# Side-chain swaps in a minibinder for a Nocardia Rv3235 family protein

The starting design is a 63-residue minibinder with three helices and a short strand, lying across the strands of an Rv3235 family protein from Nocardia.

Target sequence, possibly a single domain: MAVLEGCIPAEAGSRDPEVPERPPLPNRDGRGTACVGTEVDVVRRFAGRAVRVVLEVVDGRRPVAQLTLLADPTVVAAVATVVRLGAVERRLGPAVLVTLEVAVSGPRAAEIFGSYERGGRRFALAARVLHGRQGWRLAALRLR

Starting design: QDKFLKSYSYKRLKRALRELEKILKEWDDEGGLVVNDPEMKKVYKILIKRFRRKAKKYEKKLQ

Predicted structure:
Amino acid sequence: MAVLEGCIPAEAGSRDPEVPERPPLPNRDGRGTACVGTEVDVVRRFAGRAVRVVLEVVDGRRPVAQLTLLADPTVVAAVATVVRLGAVERRLGPAVLVTLEVAVSGPRAAEIFGSYERGGRRFALAARVLHGRQGWRLAALRLR
Amino acid sequence: QDKFLKSYSYKRLKRALRELEKILKEWDDEGGLVVNDPEMKKVYKILIKRFRRKAKKYEKKLQ
């Protein structure tokens, strides 16, 4: 399947247009604004930001500390361990988020799933986000 | 409950199903970064059933 991994640069336009390309501007409270989007859109934007930050941290392109505002301590600790041990297939190239789906699974919970690529080779991702007092947070995470 | 699925095209739904199937098939494989919580696998099993049901509805319209 991944016959040409590592030899071919990532193709332009491989990203799913439904994956946010950049985080939206912070809104102090977007709930009451008709132009901001739906509750699912809020969770989707959080999930896209959080997953991209995780991928950048795992690649060593962003400090682990930037995850502390986005993820539970168990997730931060696991990511920090992966970074410290260099246990990622970084030689395949940087991780690029390709698809991201958000499924509301409870009043304060959503499942996140999709895929990312390194050098044209595709990998699965899954996550769970929970809504608490300080907003949404990554509570569970599976990469690969 | 399934309001978010109303916006899914058939193409997007089928891609999402392939992703969910891969995630569940590989759930117990070793390797990678894994931080589970107690309910995650069960929730994903429920989720794939919901996506499959929606896909069957599309497929009936095509017959």
């Amino acid at each position: 399947m991944a016959v040409l991994e590592g030899c071919i640069p990532a193709e332009a336009g491989s990203r799913d247009p439904e994956v946010p390309e950049r985080p939206p501007l912070p809104n102090r409270d977007g709930r009451g604004t008709a132009c901001v989007g739906t509750e699912v859109d809020v969770v989707r934007r959080f999930a896209g930001r959080a997953v991209r930050v995780v991928l950048e941290v795992v690649d060593g392109r962003r400090p682990v500390a930037q995850l502390t505002l986005l993820a539970d301590p168990t997730v931060v600790a696991a990511v920090a361990t992966v970074v410290r041990l260099g246990a990622v297939e970084r030689r395949l190239g940087p991780a690029v988020l390709v698809t991201l789906e958000v499924a509301v699974s409870g009043p304060r919970a959503a499942e996140i799933f999709g895929s990312y690529e390194r050098g044209g080779r595709r990998f699965a991702l899954a996550a769970r986000v929970l809504h608490g007092r300080q907003g949404w947070r990554l509570a569970a995470l599976r990469l690969r | 409950q399934d309001k978010f699925l109303k916006s899914y095209s058939y193409k997007r739904l089928k891609r999402a199903l392939r992703e969910l199937e891969k995630i569940l098939k590989e759930w117990d494989d070793e390797g990678g970064l894994v931080v589970n919580d107690p309910e995650m696998k069960k929730v994903y099993k429920i989720l794939i059933k919901r996506f499959r049901r929606k896909a069957k509805k599309y497929e009936k319209k095509l017959q």

The binder's second and third helices cover target Phe113 and Ala126. Its strand pairs with the backbone of target Leu141 and Leu143, while salt bridges reach target Glu101 and Arg128. Every structure and every effect on binding described here comes from computation, not experiment.

## Step 1: Arg12 to Leu, Val35 to Gln, Phe51 to Tyr

What happens when helix 2, the strand and helix 3 change together?

Prediction: The swaps are expected to hurt greatly. No reliable pose emerges, so the new contacts are unknown. Originally, Arg12 pairs with target Glu101, Val35 touches target Thr74 and Val75, and Phe51 meets target Phe113.

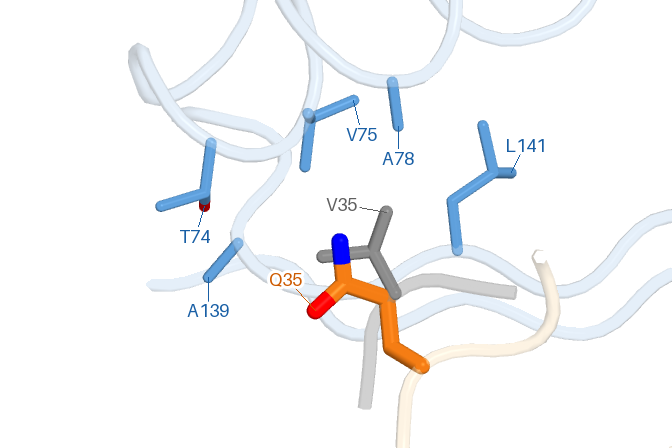
Val35 to Gln overlaid on the earlier pose, with the old side chain gray, the new one orange, and target residues including Thr74 and Val75 blue. In every panel, a dashed line is a polar contact in that particular model; the discussion ignores those that don't recur across predictions.

## Step 2: Val35 to Ile, Asn36 to Trp, Glu39 to Trp

How does extra bulk in and just after the strand fare?

Prediction: The predicted effect is negative. Ile35 keeps the strand pairing, but Trp36 loses asparagine's hydrogen bond to target Arg142, and position 39 still only grazes target Arg128. Neither tryptophan appears to find a pocket.

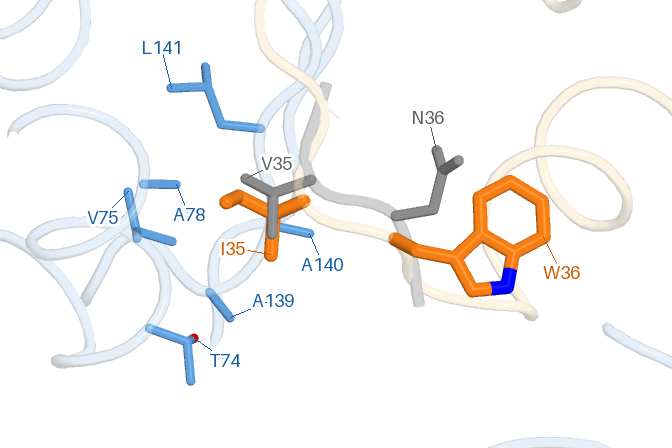
Val35 to Ile and Asn36 to Trp, overlaid on the new pose near target Val75, Ala140 and Leu141.

## Step 3: Glu30 to Met

What does a nonpolar side chain do in the loop before the strand?

Prediction: It is expected to hurt. Glu30 hardly reaches target Arg144, whereas Met30 lies against target Ala124, Leu125 and Arg142. Binder Arg15 leaves target Thr99, but the contacts do not clearly explain the result.

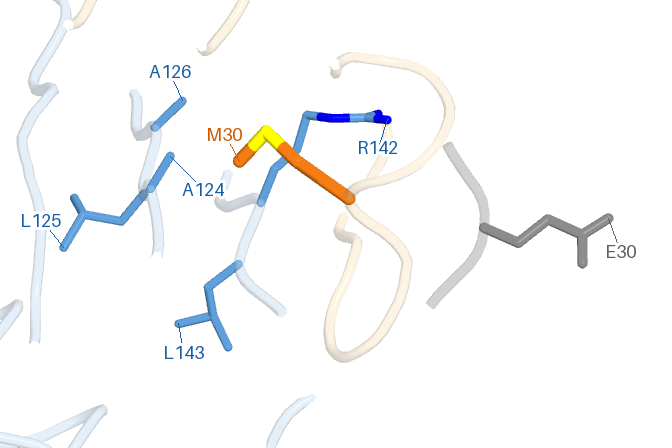
Glu30 to Met, overlaid on the new pose near target Ala124, Leu125 and Arg142.

## Step 4: Phe4 to Leu, Leu33 to Tyr, Asp37 to Leu

What if the strand gains a ring, while helix 1 and a loop take leucines?

Prediction: The predicted effect is strongly negative. Leu33 nestles among target Ala78, Val79, Val82, Leu141 and Leu143. Tyr33 abandons that pocket and its backbone pairing for target Val88, perhaps because its hydroxyl suits the pocket poorly. Leu37 also forfeits the salt bridge to target Arg128, while position 4 still touches target Ala103.

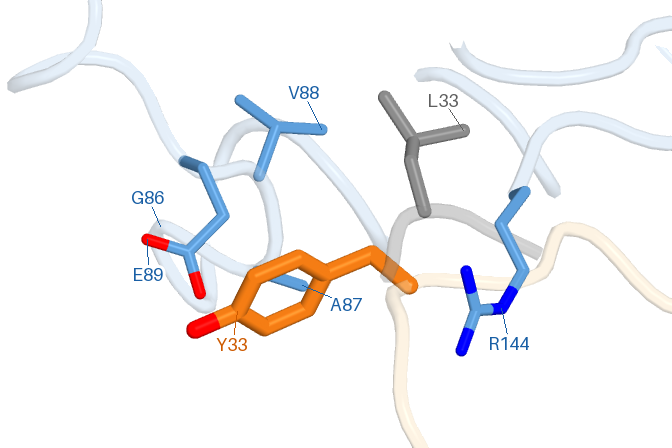
Leu33 to Tyr, overlaid on the new pose near target Val88 and Arg144.

## Step 5: Ile23 to Thr

How does a smaller, polar residue suit helix 2?

Prediction: This swap is expected to hurt badly. Ile23 covers target Phe113 and Ala126; Thr23 makes no lasting contact, and the binder shifts. As the only swap, it suggests that nonpolar bulk here helps seat the helix.

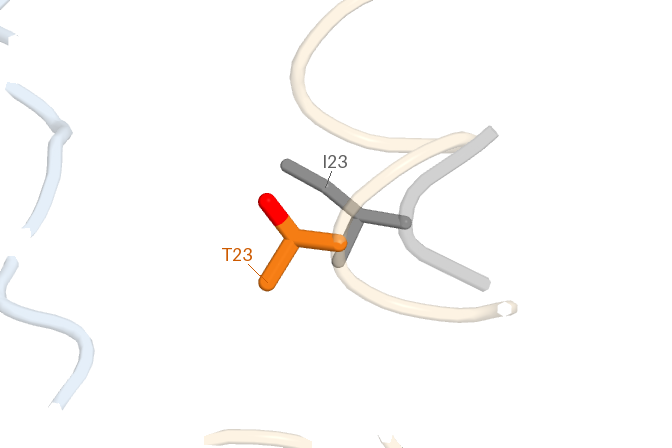
Ile23 to Thr, overlaid on the new pose, with no target residue close enough to draw.

## Step 6: Asp29 to Glu

Does lengthening an acidic loop residue matter?

Prediction: It is expected to help. Asp29 has no stable partner, while Glu29 forms a backbone-mediated hydrogen bond with target Arg144. The extra methylene may let the loop settle more favorably. Glu29 is carried forward in the running best.

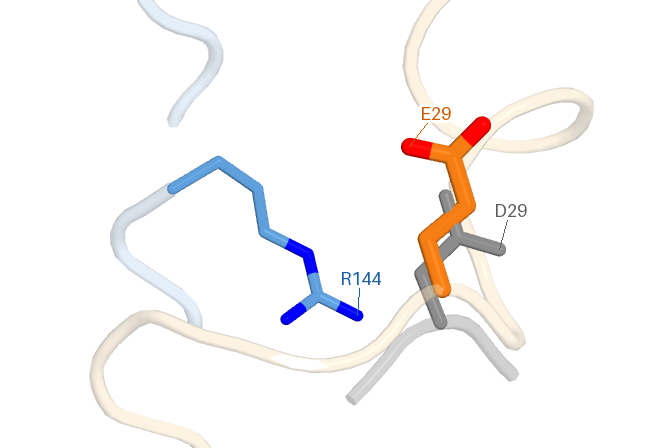
Asp29 to Glu beside target Arg144.

## Step 7: Phe4 to Tyr, Ala16 to Val, Ile23 to Tyr

What comes of larger side chains on the first two helices?

Prediction: A large negative effect is predicted. Tyr4 keeps its contacts, and Val16 adds target Glu101. Tyr23 trades target Phe113 and Ala126 for Gly114 and Ala124, hydrogen bonding to the glycine backbone. Binder Glu29 and Gly31 lose their bonds to target Arg144, possibly because the added bulk disturbs the fit.

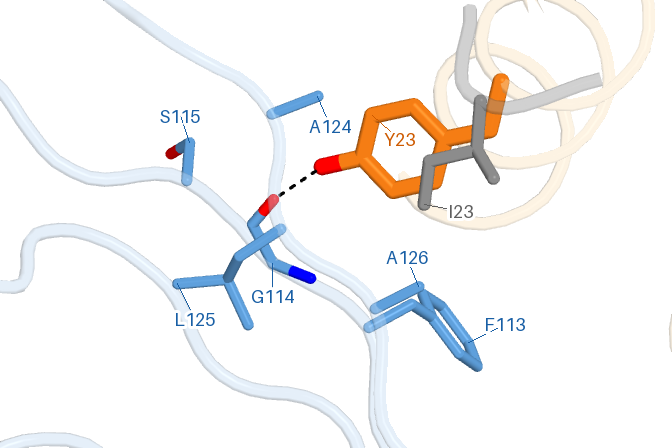
Ile23 to Tyr among target Phe113, Gly114 and Ala124.

## Step 8: Glu30 to Met

How does this swap fare with Glu29 next door?

Prediction: Again the predicted effect is negative. Met30 reaches the same target patch, plus Leu143, but binder Glu26, Glu29 and Gly31 lose their hydrogen bonds to target Arg144. Tucking in methionine may distort the loop.

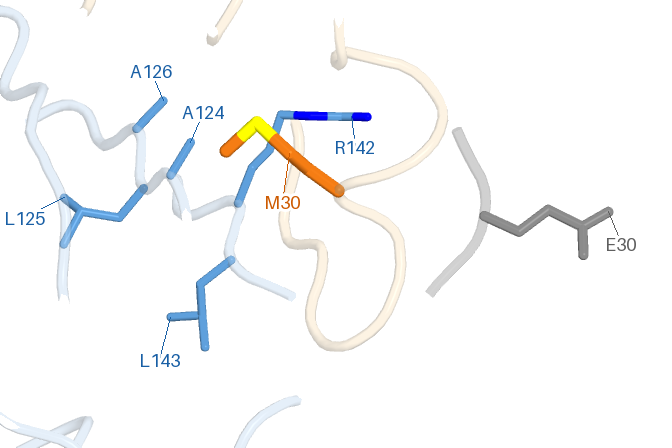
Glu30 to Met, overlaid on the new pose near target Leu125, Arg142 and Leu143.

## Step 9: Val34 to Leu

What does one more carbon do on the strand?

Prediction: It is expected to hurt. Val34 rests against target Arg142, whereas Leu34 meets target Arg122 and Phe123 in a different pose. Valine branches near the backbone and favors strands, which may support the original pairing.

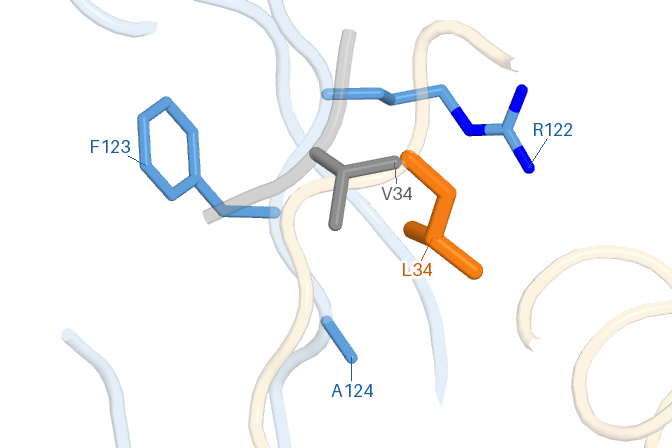
Val34 to Leu, overlaid on the new pose near target Arg122 and Phe123.

## Step 10: Lys22 to Arg, Asp37 to Ser, Val43 to Tyr

What if a loop loses a charge while helices 2 and 3 gain bulk?

Prediction: Together these are expected to hurt greatly. Lys22 only brushes target Arg122, but Arg22 presses against it, bringing like charges together. Ser37 loses the salt bridge to target Arg128, and position 43 still touches target Glu111. Either electrostatic change could outweigh the salt bridges gained elsewhere.

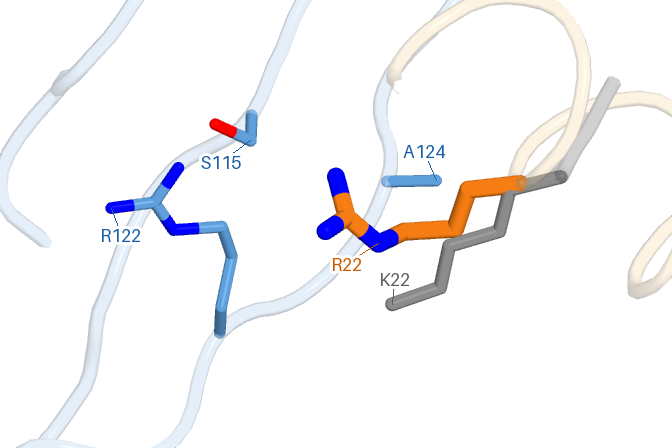
Lys22 to Arg near target Ser115, Arg122 and Ala124.

## Step 11: Glu26 to Arg

What does reversing a charge in helix 2 do?

Prediction: The predicted effect is about neutral, and the running best stands. Arg26 sits near the like charge of target Arg144 but retains the backbone-mediated hydrogen bond, which may depend little on the side chain.

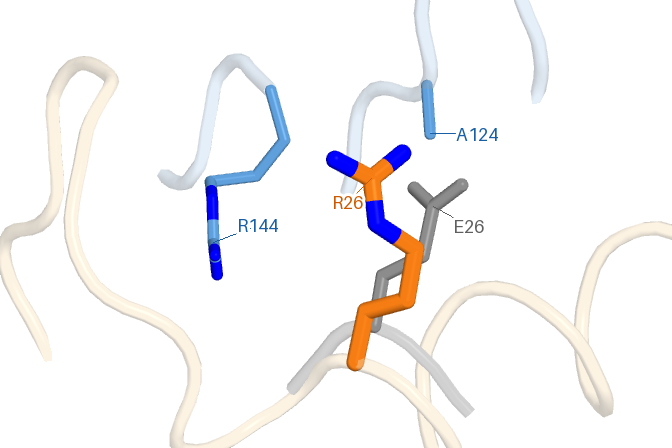
Glu26 to Arg near target Ala124 and Arg144.

## Step 12: Ala16 to Gln, Lys22 to Tyr, Val43 to Ala

How does moving bulk from helix 3 to helix 2 turn out?

Prediction: The combination is expected to hurt. Gln16 adds a hydrogen bond to target Glu101, Tyr22 reaches target Ala124, and Ala43 stays on target Glu111. However, the binder shifts, separating its Phe4 from target Ala103 and its Tyr8 from target Glu101. The new contacts may come at the expense of these.

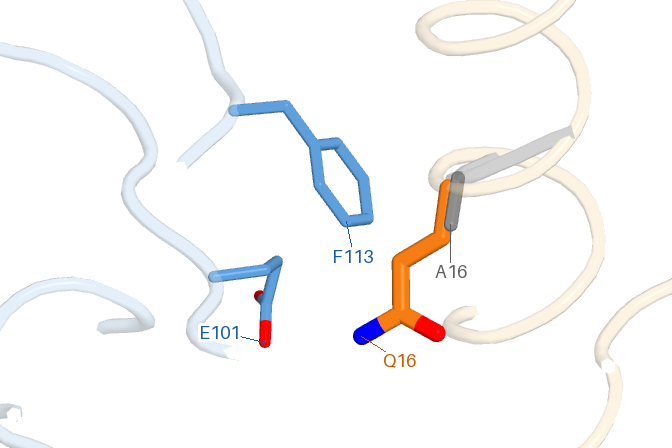
Ala16 to Gln beside target Glu101 and Phe113.

## Step 13: Glu19 to Ile, Tyr44 to Phe, Lys57 to Arg

What if helices 2 and 3 shed polar groups and one basic residue replaces another?

Prediction: The predicted effect is positive. Glu19 hydrogen bonds to target Thr99 but lies near the like charge of target Glu101. Ile19 instead covers target Thr99, Phe113, Gly114 and Ser115, plausibly replacing repulsion with packing.

Phe44 stays against target Glu111, Phe113 and Ala126, giving up tyrosine's hydrogen bonds to the target backbone. Position 57 has no firm contact either way. Binder Glu26 and Glu29 now form salt bridges with target Arg144. No swap can be credited alone, and all three join the running best.

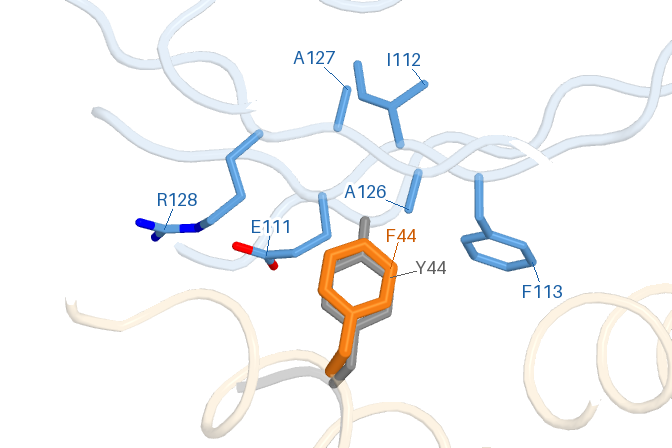
Tyr44 to Phe among target Glu111, Phe113 and Ala126.

## Step 14: Arg15 to Thr, Leu33 to Phe, Phe44 to Tyr

What follows from restoring tyrosine, with a shorter helix 2 residue and a ring on the strand?

Prediction: This is expected to hurt. Phe33 keeps the pocket contacts and Tyr44 regains its hydrogen bonds, but Thr15 loses target Thr99 and the salt bridge to target Glu101. Binder Asn36 also releases target Arg142. These losses may explain the decline.

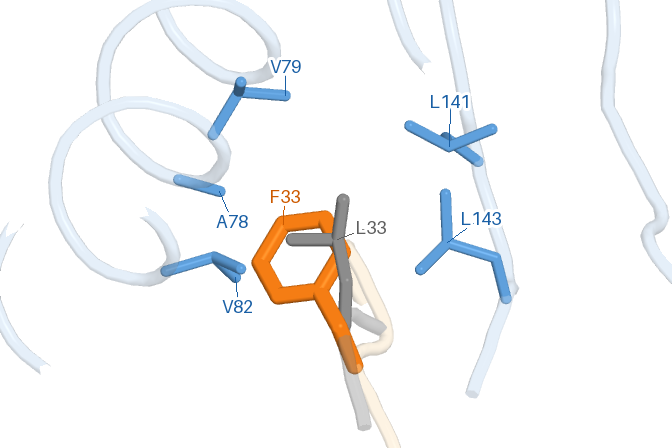
Leu33 to Phe among target Val79, Val82, Leu141 and Leu143.

## Step 15: Tyr8 to His, Arg12 to His, Asp28 to Gln

How do swaps around both ends of helix 2 fare?

Prediction: The predicted effect is strongly negative. Tyr8's hydrogen bond and Arg12's salt bridge to target Glu101 both vanish. The binder sits differently, with His12 on target Val40 and no settled partner for His8 or Gln28. Histidine, shorter and mostly uncharged, probably holds the glutamate poorly.

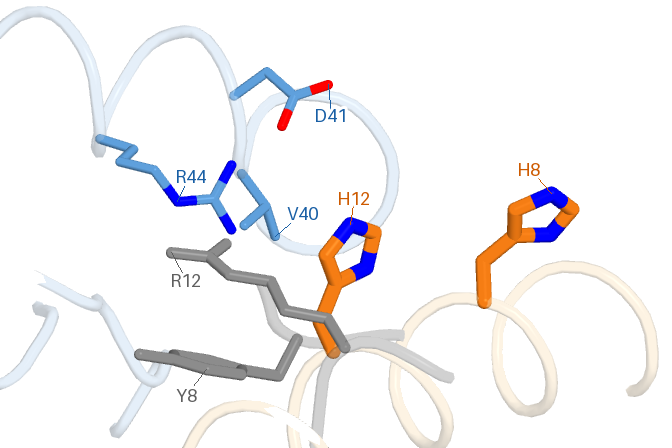
Arg12 to His and Tyr8 to His, overlaid on the new pose near target Val40, Asp41 and Arg44.

## Step 16: Glu30 to Asp

Does shortening an acidic loop residue matter?

Prediction: Essentially no change is expected, and the running best keeps Glu30. Glutamate only skims target Arg144 and aspartate has no persistent contact, so little seems at stake.

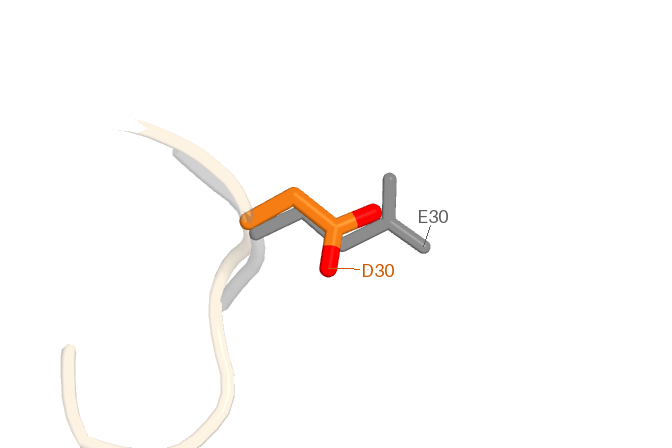
Glu30 to Asp, with no target residue near enough to show.

## Step 17: Lys22 to Arg, Ile23 to Leu, Phe51 to Leu

What do conservative swaps on helices 2 and 3 bring?

Prediction: They are expected to hurt. Arg22 bonds to the backbone of target Arg122, and Leu23 retains isoleucine's contacts. Leu51, however, no longer reaches target Phe113, so lost aromatic packing is one plausible cause.

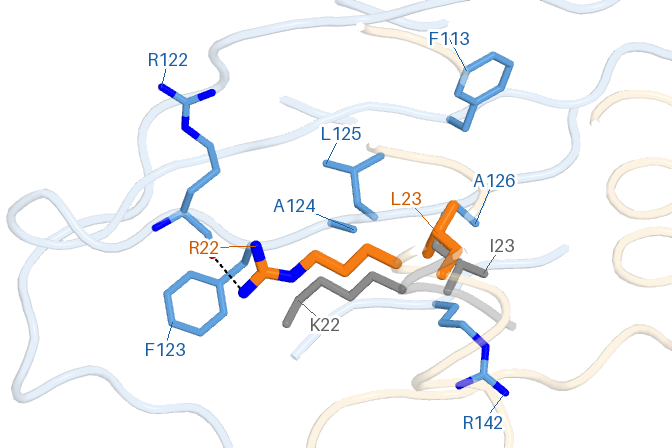
Ile23 to Leu and Lys22 to Arg near target Arg122, Ala124 and Ala126.

## Step 18: Glu26 to Gln, Leu33 to Met, Leu47 to Phe

What if helix 2 loses a charge while leucines in the strand and helix 3 are replaced?

Prediction: The predicted effect is large and negative. Gln26 loses the salt bridge to target Arg144, and Phe47 leaves target Phe113 for Ser105 and Glu111. Met33 preserves the pocket contacts, though its flexibility may carry a cost. These contributions cannot be separated.

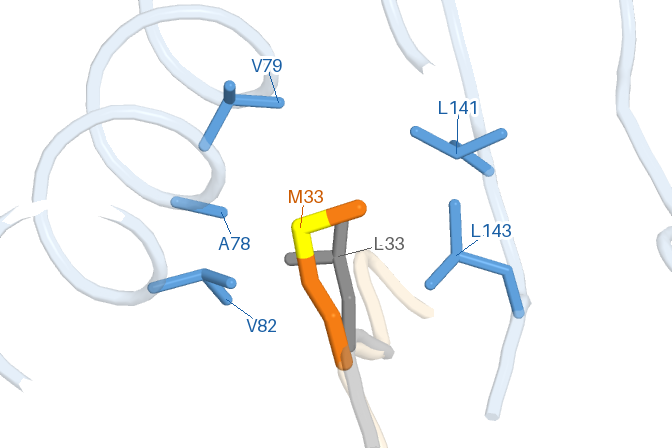
Leu33 to Met among target Val79, Val82, Leu141 and Leu143.

## The final design and what the target wants

The overall best comes from step 13 and carries Glu19 to Ile, Asp29 to Glu, Tyr44 to Phe and Lys57 to Arg. Its interface is modelled confidently, and it is predicted to bind better than the start.

Final sequence: QDKFLKSYSYKRLKRALRILEKILKEWDEEGGLVVNDPEMKKVFKILIKRFRRKAKRYEKKLQ

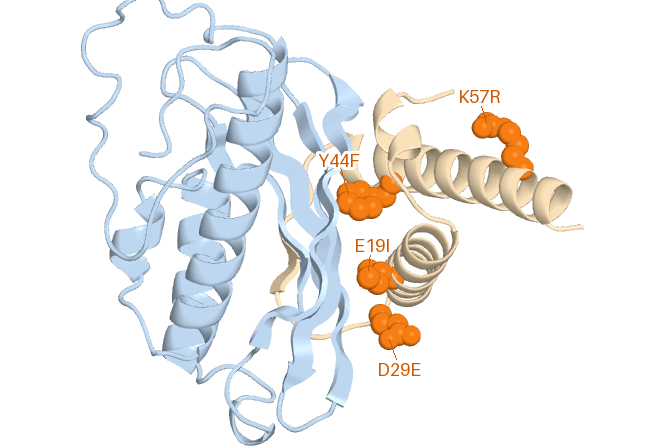
The final complex, with the target pale blue, the binder pale orange and the changed side chains as orange spheres.

The predictions favor a nonpolar face over target Phe113 and Ala124 to Ala126, built from binder Ala16, Ile19, Leu20, Ile23, Met40, Phe44, Leu47 and Phe51. The evidence for nonpolar bulk is clearest at position 23. They also favor a binder strand of Leu33, Val34 and Val35, paired with the target backbone, with leucine in the adjoining pocket.

Around that core, they favor complementary polar partners: binder Tyr8, Arg12 and Arg15 for target Glu101, binder Asn36 for target Arg142, binder Asp37 for target Arg128, and binder Glu29 for target Arg144. Most of these preferences are inferred from combined swaps.

In the binder, the predictions argue against threonine at 23, methionine at 30 and leucine at 34, and more tentatively against added bulk that gains new contacts by displacing existing ones.